# Designing a nanobody against an Arthrobacter HAD domain-containing protein

Target, an Arthrobacter HAD domain-containing protein: MRKVSLYLDVDGVLCPFGAAGVTDWGTRWRMSNAGLLEVAYAGELVESLNTLSRTPGLRCVWLTSWEEMAPEYLCPAIGLAGREWPVLASSGPAGGEGWWKLRALQRDLEETAPDRAVWIDDQL

Starting nanobody (VHH): QVQLQESGGGLVQAGGSLRLSCAASGNISGIKYMGWYRQAPGKEREFVAGILRYNTYYADSVKGRFTISRDNAKNTVYLQMNSLKPEDTAVYYCAAADFPRKAPYWGQGTQVTVSS

The predicted pose of the binder on its target:
Amino acid sequence: MRKVSLYLDVDGVLCPFGAAGVTDWGTRWRMSNAGLLEVAYAGELVESLNTLSRTPGLRCVWLTSWEEMAPEYLCPAIGLAGREWPVLASSGPAGGEGWWKLRALQRDLEETAPDRAVWIDDQL
Amino acid sequence: QVQLQESGGGLVQAGGSLRLSCAASGNISGIKYMGWYRQAPGKEREFVAGILRYNTYYADSVKGRFTISRDNAKNTVYLQMNSLKPEDTAVYYCAAADFPRKAPYWGQGTQVTVSS
């Protein structure tokens, strides 16, 4: 079975953020409180991701500044079946802020060696 | 333990501006999130604005009027409130969090009163 890892961000991918809000993503947004944050999301996107996440050989991974907030608060707030997805966090020693996602991704790729990797992030 | 000290509240006329500050002290090295919440009399506490690392988040009711910012050297978060309305009247609370294992730390609150 081919192993595919999908690395997923929240901001600008699942949820808009900042002043741009929901106007950039059409008119079918819902609002919810995800723990300490209020978020907008599209129900149709969440349903599609829930279906996709059941694909055999697909490993979904949180690569997001939300870190553990994504499975713990976002997922129940919007109905996303991502509570058991691994969370990649910044490691402190050498990283600095701007490059931590790339380093975390590289480390996970070395440890898990998938056949394919897909990285979805609005800041690439 | 983390201690949060809010300042900058007060009385202001509608259309005016205020800047709130929240200084964090103590064992702050693990704090990734700081944010502002408010509670008007008889209402539940509601989210206003937050900063997670360098991404900012706003409630719809304040977008375009309020700006959150952080000074990492001072471990202080600010809320610039412009075009204030009477419905912005509330006690404003600062929160800080070290996710996922700990409840947020809360400040004591600072009163903001917007008169018409």

The target site combines a hydrophobic patch at L36 and L37, an acidic stretch from E67 to E72 interspersed with M69 and flanked by W66 and Y73, and outlying surfaces around D11 and S90. All structures and binding effects here are computed, with none measured. Numbering runs sequentially along each chain and follows no antibody scheme. Each candidate changes the binder and is compared with the reference, the best design so far.

## CDR2 and the target's D11 loop

For N55A+D98E, the predicted consequence for complex formation is a large gain. In CDR2, N55 hydrogen-bonds to target D11, whereas alanine rests against D11 and F17, and the neighboring binder Y57 and Y58 reach target V39 and A19. A smaller side chain may let the loop settle closer. Position 98 in CDR3 has no steady contact either way, but its contribution cannot be separated. This candidate becomes the reference.

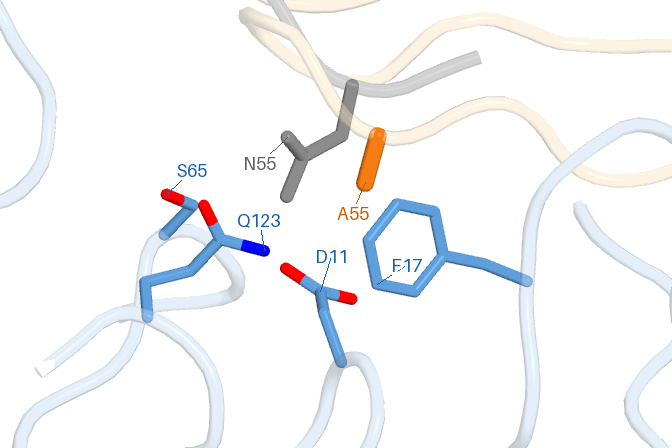
N55A near target D11 and F17, with the old side chain gray, the new one orange and target residues blue. Only one of the repeated predictions is pictured each time, with dashes for its possible hydrogen bonds; only those that persist from model to model count as bonds in the text.

## CDR1 and its neighbors along L36 and E67

Looking at Y33W+R53Y, the computed verdict is strongly unfavorable. Binder Y33 in CDR1 covers target L36 and L37 and hydrogen-bonds to the L36 backbone, while R53 in CDR2 pairs with target E67. The candidate cannot be placed reliably, perhaps because tryptophan crowds the patch or tyrosine lacks the charge.

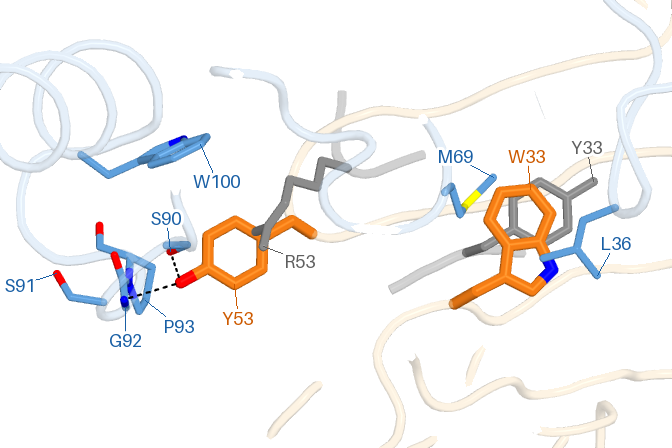
R53Y and Y33W with target L36, M69, S90 and W100.

With Y33E+T56V+Y57N+P100E, the binder is predicted to bind far less avidly. Gone are the Y33 ring and the Y57 ring, which hydrogen-bonds to target D11 and W66. Binder T56 bonds to target G18 through its backbone, and P100 lies against target E68, where a glutamate could be repelled. No dependable pose emerges to distinguish these effects.

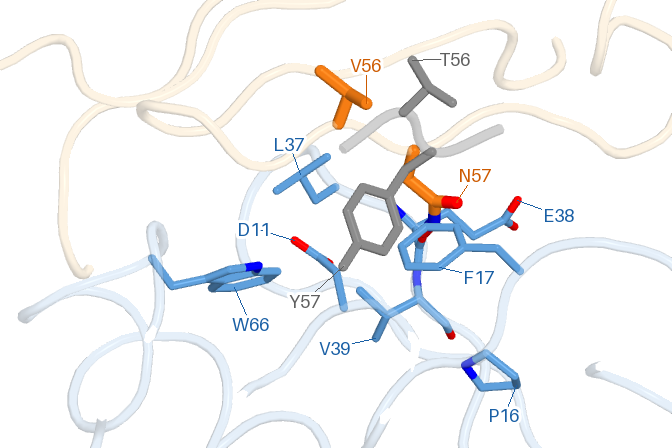
Y57N and T56V with target D11, F17, L37 and W66.

In the model, Y33H+Y58Q+P100R greatly destabilizes the complex. Histidine touches target G35 and L36 but loses the tyrosine's hydrogen bond and L37 contact. Binder Q58 leaves target G18 and A19, and R100 leaves E68. The binder shifts, breaking its K32 salt bridge to target E67. Tyrosine's length and hydroxyl may both matter at 33.

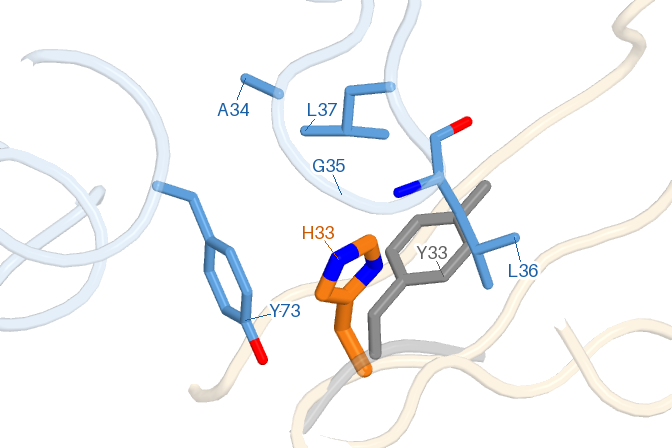
Y33H with target G35, L36 and L37, the old binder overlaid on the new pose.

## The target's acidic helix and Y73

Should K32R+L52M+A103K+P104I be made, recognition is expected to improve. Binder K32 pairs only with target E67, whereas arginine's broader charged group bridges E67 and E68. M52 adds target M69 to the leucine's S65 and W66 contacts. In CDR3, K103 grazes target Y73, and I104 spans G35, L36 and Y73 where proline only brushed L36. The pose shifts, and all four changes enter the reference.

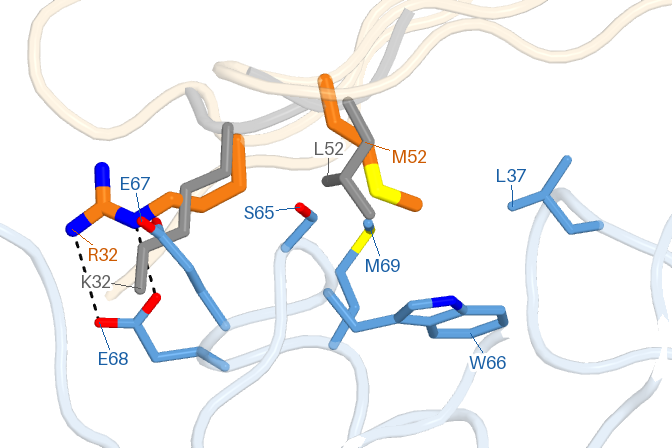
L52M and K32R with target W66, E67, E68 and M69, the old binder overlaid on the new pose.

R53K+A55G+F99R is flagged for a large predicted affinity loss. In the reference, binder R53 hydrogen-bonds to the target's S90 backbone, A55 skims S65, and F99 lies across E68, M69, E72 and Y73. The candidate's position is unresolved. Arginine might seem suited to this acidic helix, but it may replace the ring's nonpolar contacts poorly, and the shorter lysine or more flexible glycine could also contribute.

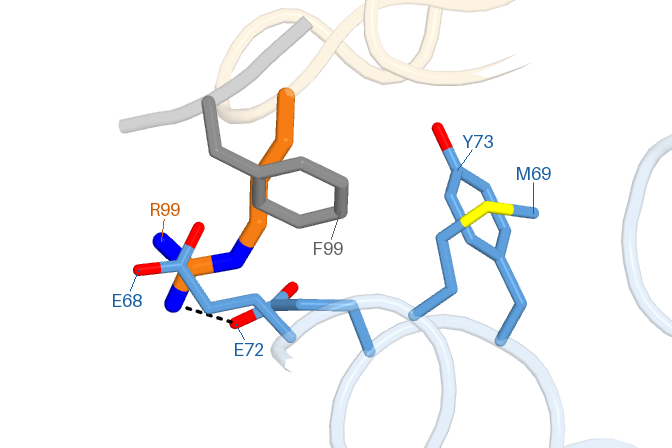
F99R with target E68, M69, E72 and Y73.

For M52L+I104P, the model finds essentially no difference in complex formation. These reversions leave binder 52 on target W66 alone and 104 on L36 alone, while binder A97 and E98 pick up target Y73 and R32 loses E67. The earlier gain may therefore owe more to K32R or A103K. The reference keeps M52 and I104.

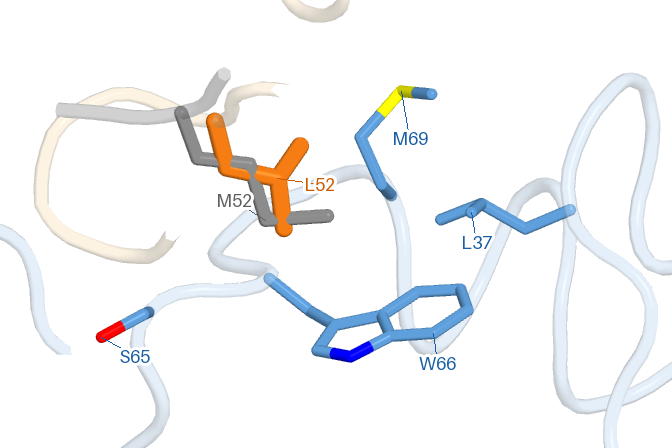
M52L with target S65, W66 and M69.

Looking at A55K+P100R+R101E, the predicted verdict is favorable. Where alanine skims target S65, lysine lies against D11, a plausible home for a positive charge although no salt bridge appears. Binder positions 100 and 101 have no steady contacts before or after. Elsewhere, binder R53 regains its salt bridge to target E67, and binder A97 meets M69 and Y73. The three changes are carried forward together.

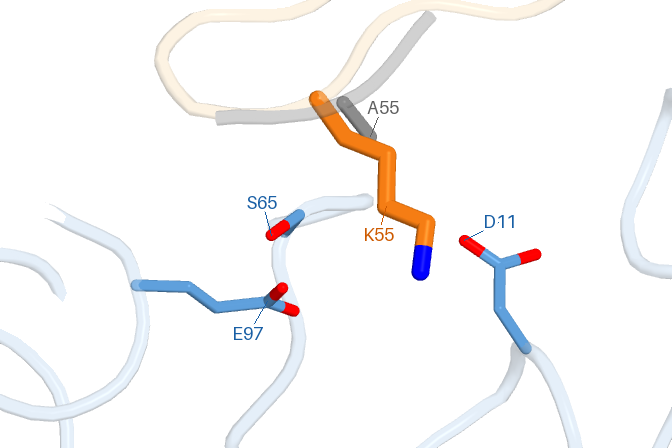
A55K with target D11, S65 and E97.

## The CDR2 tyrosines and CDR3 packing

With Y57S+I104L, the binder may well bind much less avidly, according to the model. Binder Y57 hydrogen-bonds to target D11 and rests on D11 and A19, a reach serine probably cannot match. Leucine alters the branching of the side chain facing target G35, L36 and Y73. No trustworthy complex is obtained, and the reference stands.

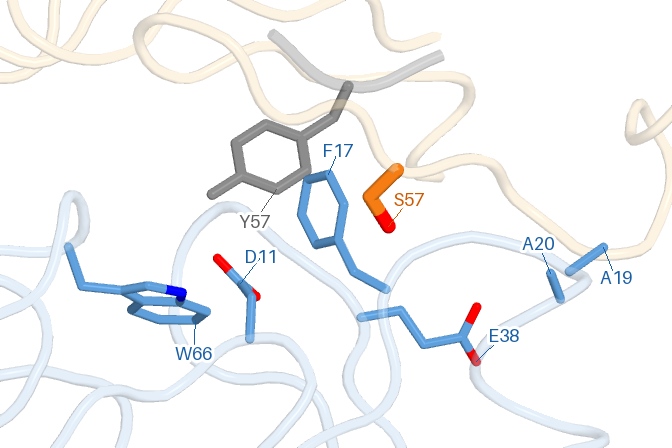
Y57S with target D11, F17, A19 and W66.

The computed outcome of F99A+K102R+I104Y is a less stable complex. Binder F99 sits on target E68, while alanine only brushes the helix. R102 improves on lysine's simple contact with target E72, adding a salt bridge and a backbone hydrogen bond, but stays near the like-charged target R83. Y104 keeps isoleucine's partners. Binder A95 and A97 lose their contacts, so looser CDR3 packing may outweigh the new bonds.

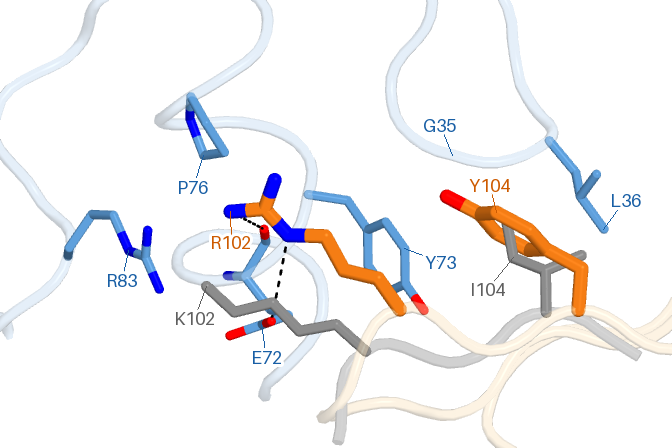
K102R and I104Y with target L36, E72, Y73 and R83.

Should R53Y+Y54M+F99I be made, predicted recognition deteriorates sharply. Y53 gains several contacts but trades the salt bridge with target E67 for a hydrogen bond. M54 abandons target S90, A94 and W100, which the tyrosine covers, while I99 touches E68 and M69. The pose moves and binder R32 loses its pairing with target E68, suggesting that added contacts do not replace charge pairs here.

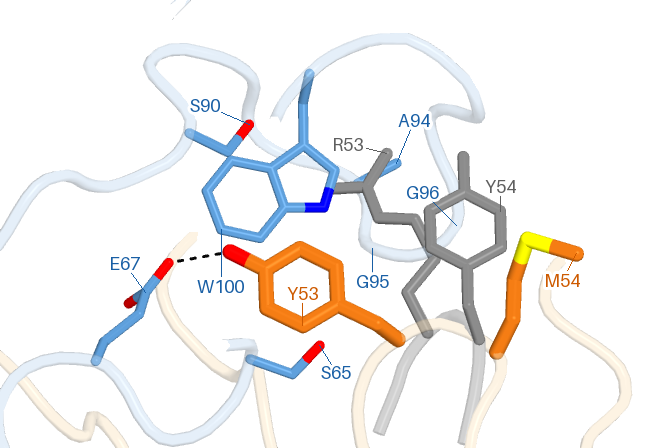
R53Y and Y54M with target E67, S90, A94 and W100, the old binder overlaid on the new pose.

Y58H+E98L+I104L carries a flag for a large loss of modelled affinity. Histidine gives up only a faint touch on target A20. Binder L98 keeps the backbone hydrogen bond to target Y73, and L104 keeps G35, L36 and Y73. The contacts do not explain this result.

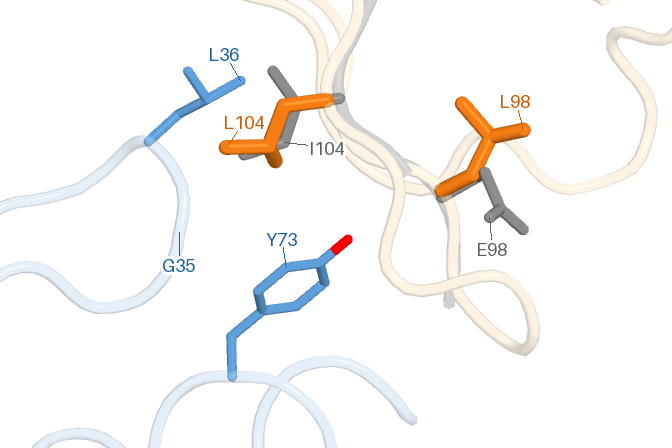
I104L and E98L with target G35, L36 and Y73.

For R32M+R53F+Y54D, the expected consequence for complex formation is a heavy loss. The changes remove both arginines that pair with target E67, one of which also holds E68, and replace the ring on target W100 with an acid. The binder finds no convincing placement, plausibly because it no longer complements this negative surface.

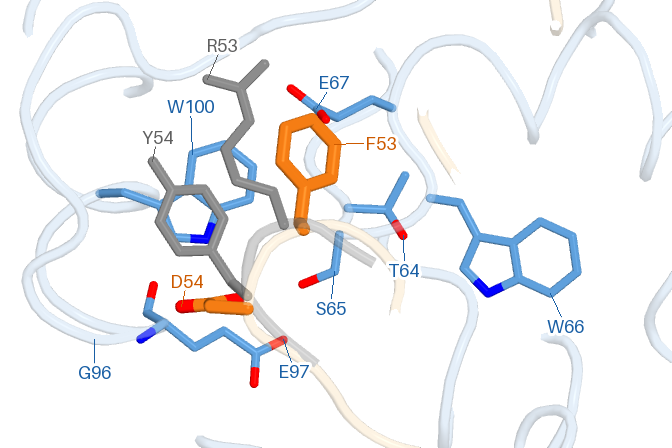
Y54D and R53F with target E67, E97 and W100, the candidate overlaid on the reference pose.

Looking at Y57P+A97V, the modelled verdict is decidedly unfavorable. Proline loses the tyrosine's hold on target D11 and A19. Binder V97 touches target L36 and Y73 instead of M69 and Y73, and the backbone hydrogen bonds from binder E98 and K103 to Y73 disappear. The larger side chain may nudge CDR3 out of place.

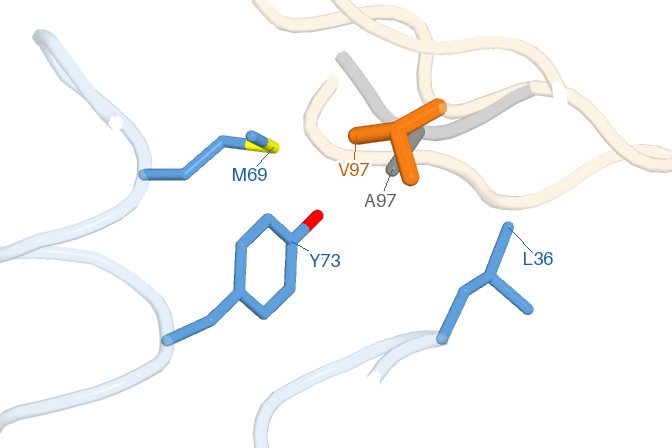
A97V with target L36, M69 and Y73.

With Y54L+Y57F+A96F+I104L, the binder is expected to bind far less avidly. L54 lacks the ring that meets target W100, and F57 lacks the hydroxyl for target D11. F96 adds bulk where alanine just reaches target L36, beside the patch that binder 104 covers. Without a credible pose, no single cause can be assigned.

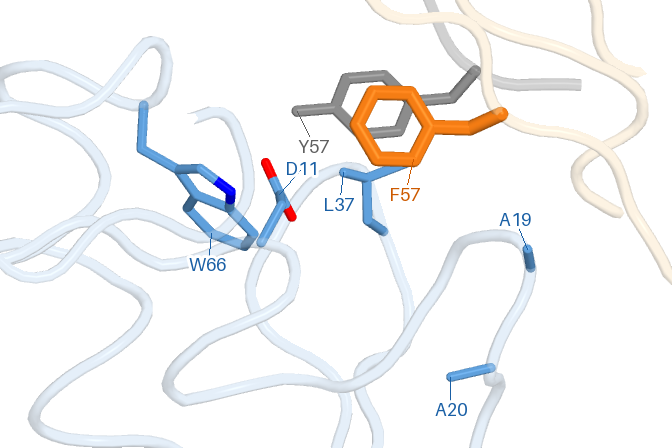
Y57F with target D11, A19 and W66.

M52Y+Y54F is computed to destabilize the complex severely, leaving no well-defined arrangement. Binder M52 rests on target W66, where a rigid ring may not fit. F54 retains the ring that meets target S90, A94 and W100 but drops the hydroxyl, whose importance remains uncertain.

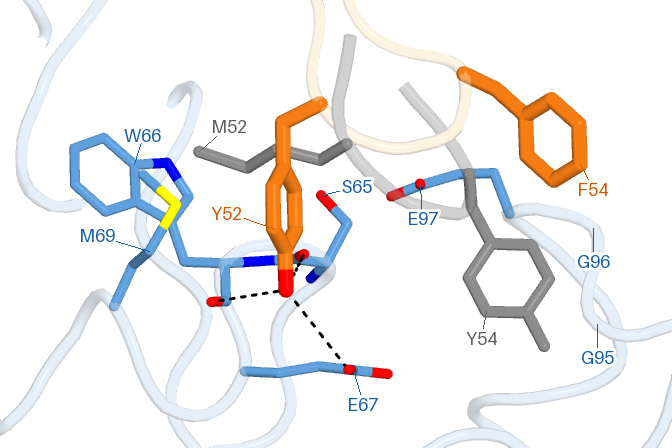
M52Y and Y54F with target S65, W66, M69 and E97.

## The resulting interface

The best design is the reference established by A55K+P100R+R101E. Relative to the start it carries K32R+L52M+N55K+D98E+P100R+R101E+A103K+P104I, and it is predicted to bind far better, with a confidently modelled interface.

Its sequence: QVQLQESGGGLVQAGGSLRLSCAASGNISGIRYMGWYRQAPGKEREFVAGIMRYKTYYADSVKGRFTISRDNAKNTVYLQMNSLKPEDTAVYYCAAAEFREKKIYWGQGTQVTVSS

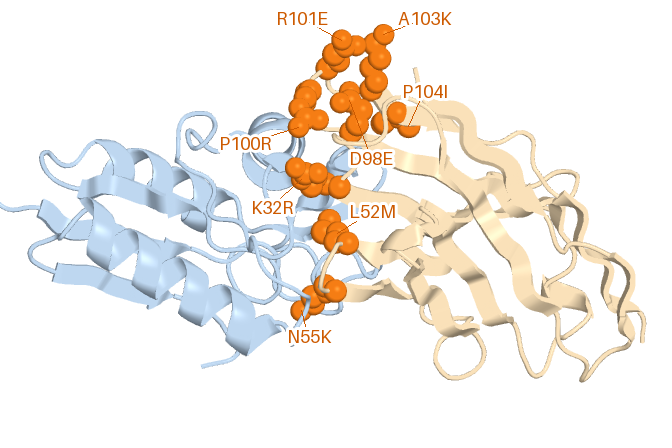
The whole final complex, with the target pale blue, the binder pale orange and side chains differing from the start as orange spheres.

The predictions favor arginines at binder 32 and 53 facing target E67 and E68, and tyrosines at 33, 54 and 57 against target L36/L37, W100 and D11 respectively. Framework Y37, F47 and W106 complete the cover of the hydrophobic patch. Binder 52 suits leucine or methionine against target W66, and 55 accepts alanine or lysine near target D11. In CDR3, the favored arrangement has small residues at 96 and 97, phenylalanine at 99 on the acidic helix, isoleucine or proline at 104, and backbone hydrogen bonds to target Y73.

The predictions disfavor replacing those tyrosines, removing the positive charges opposite target E67, and adding bulk at binder 52, 96 or 97. Because every candidate combines changes, these preferences remain inferences about individual positions.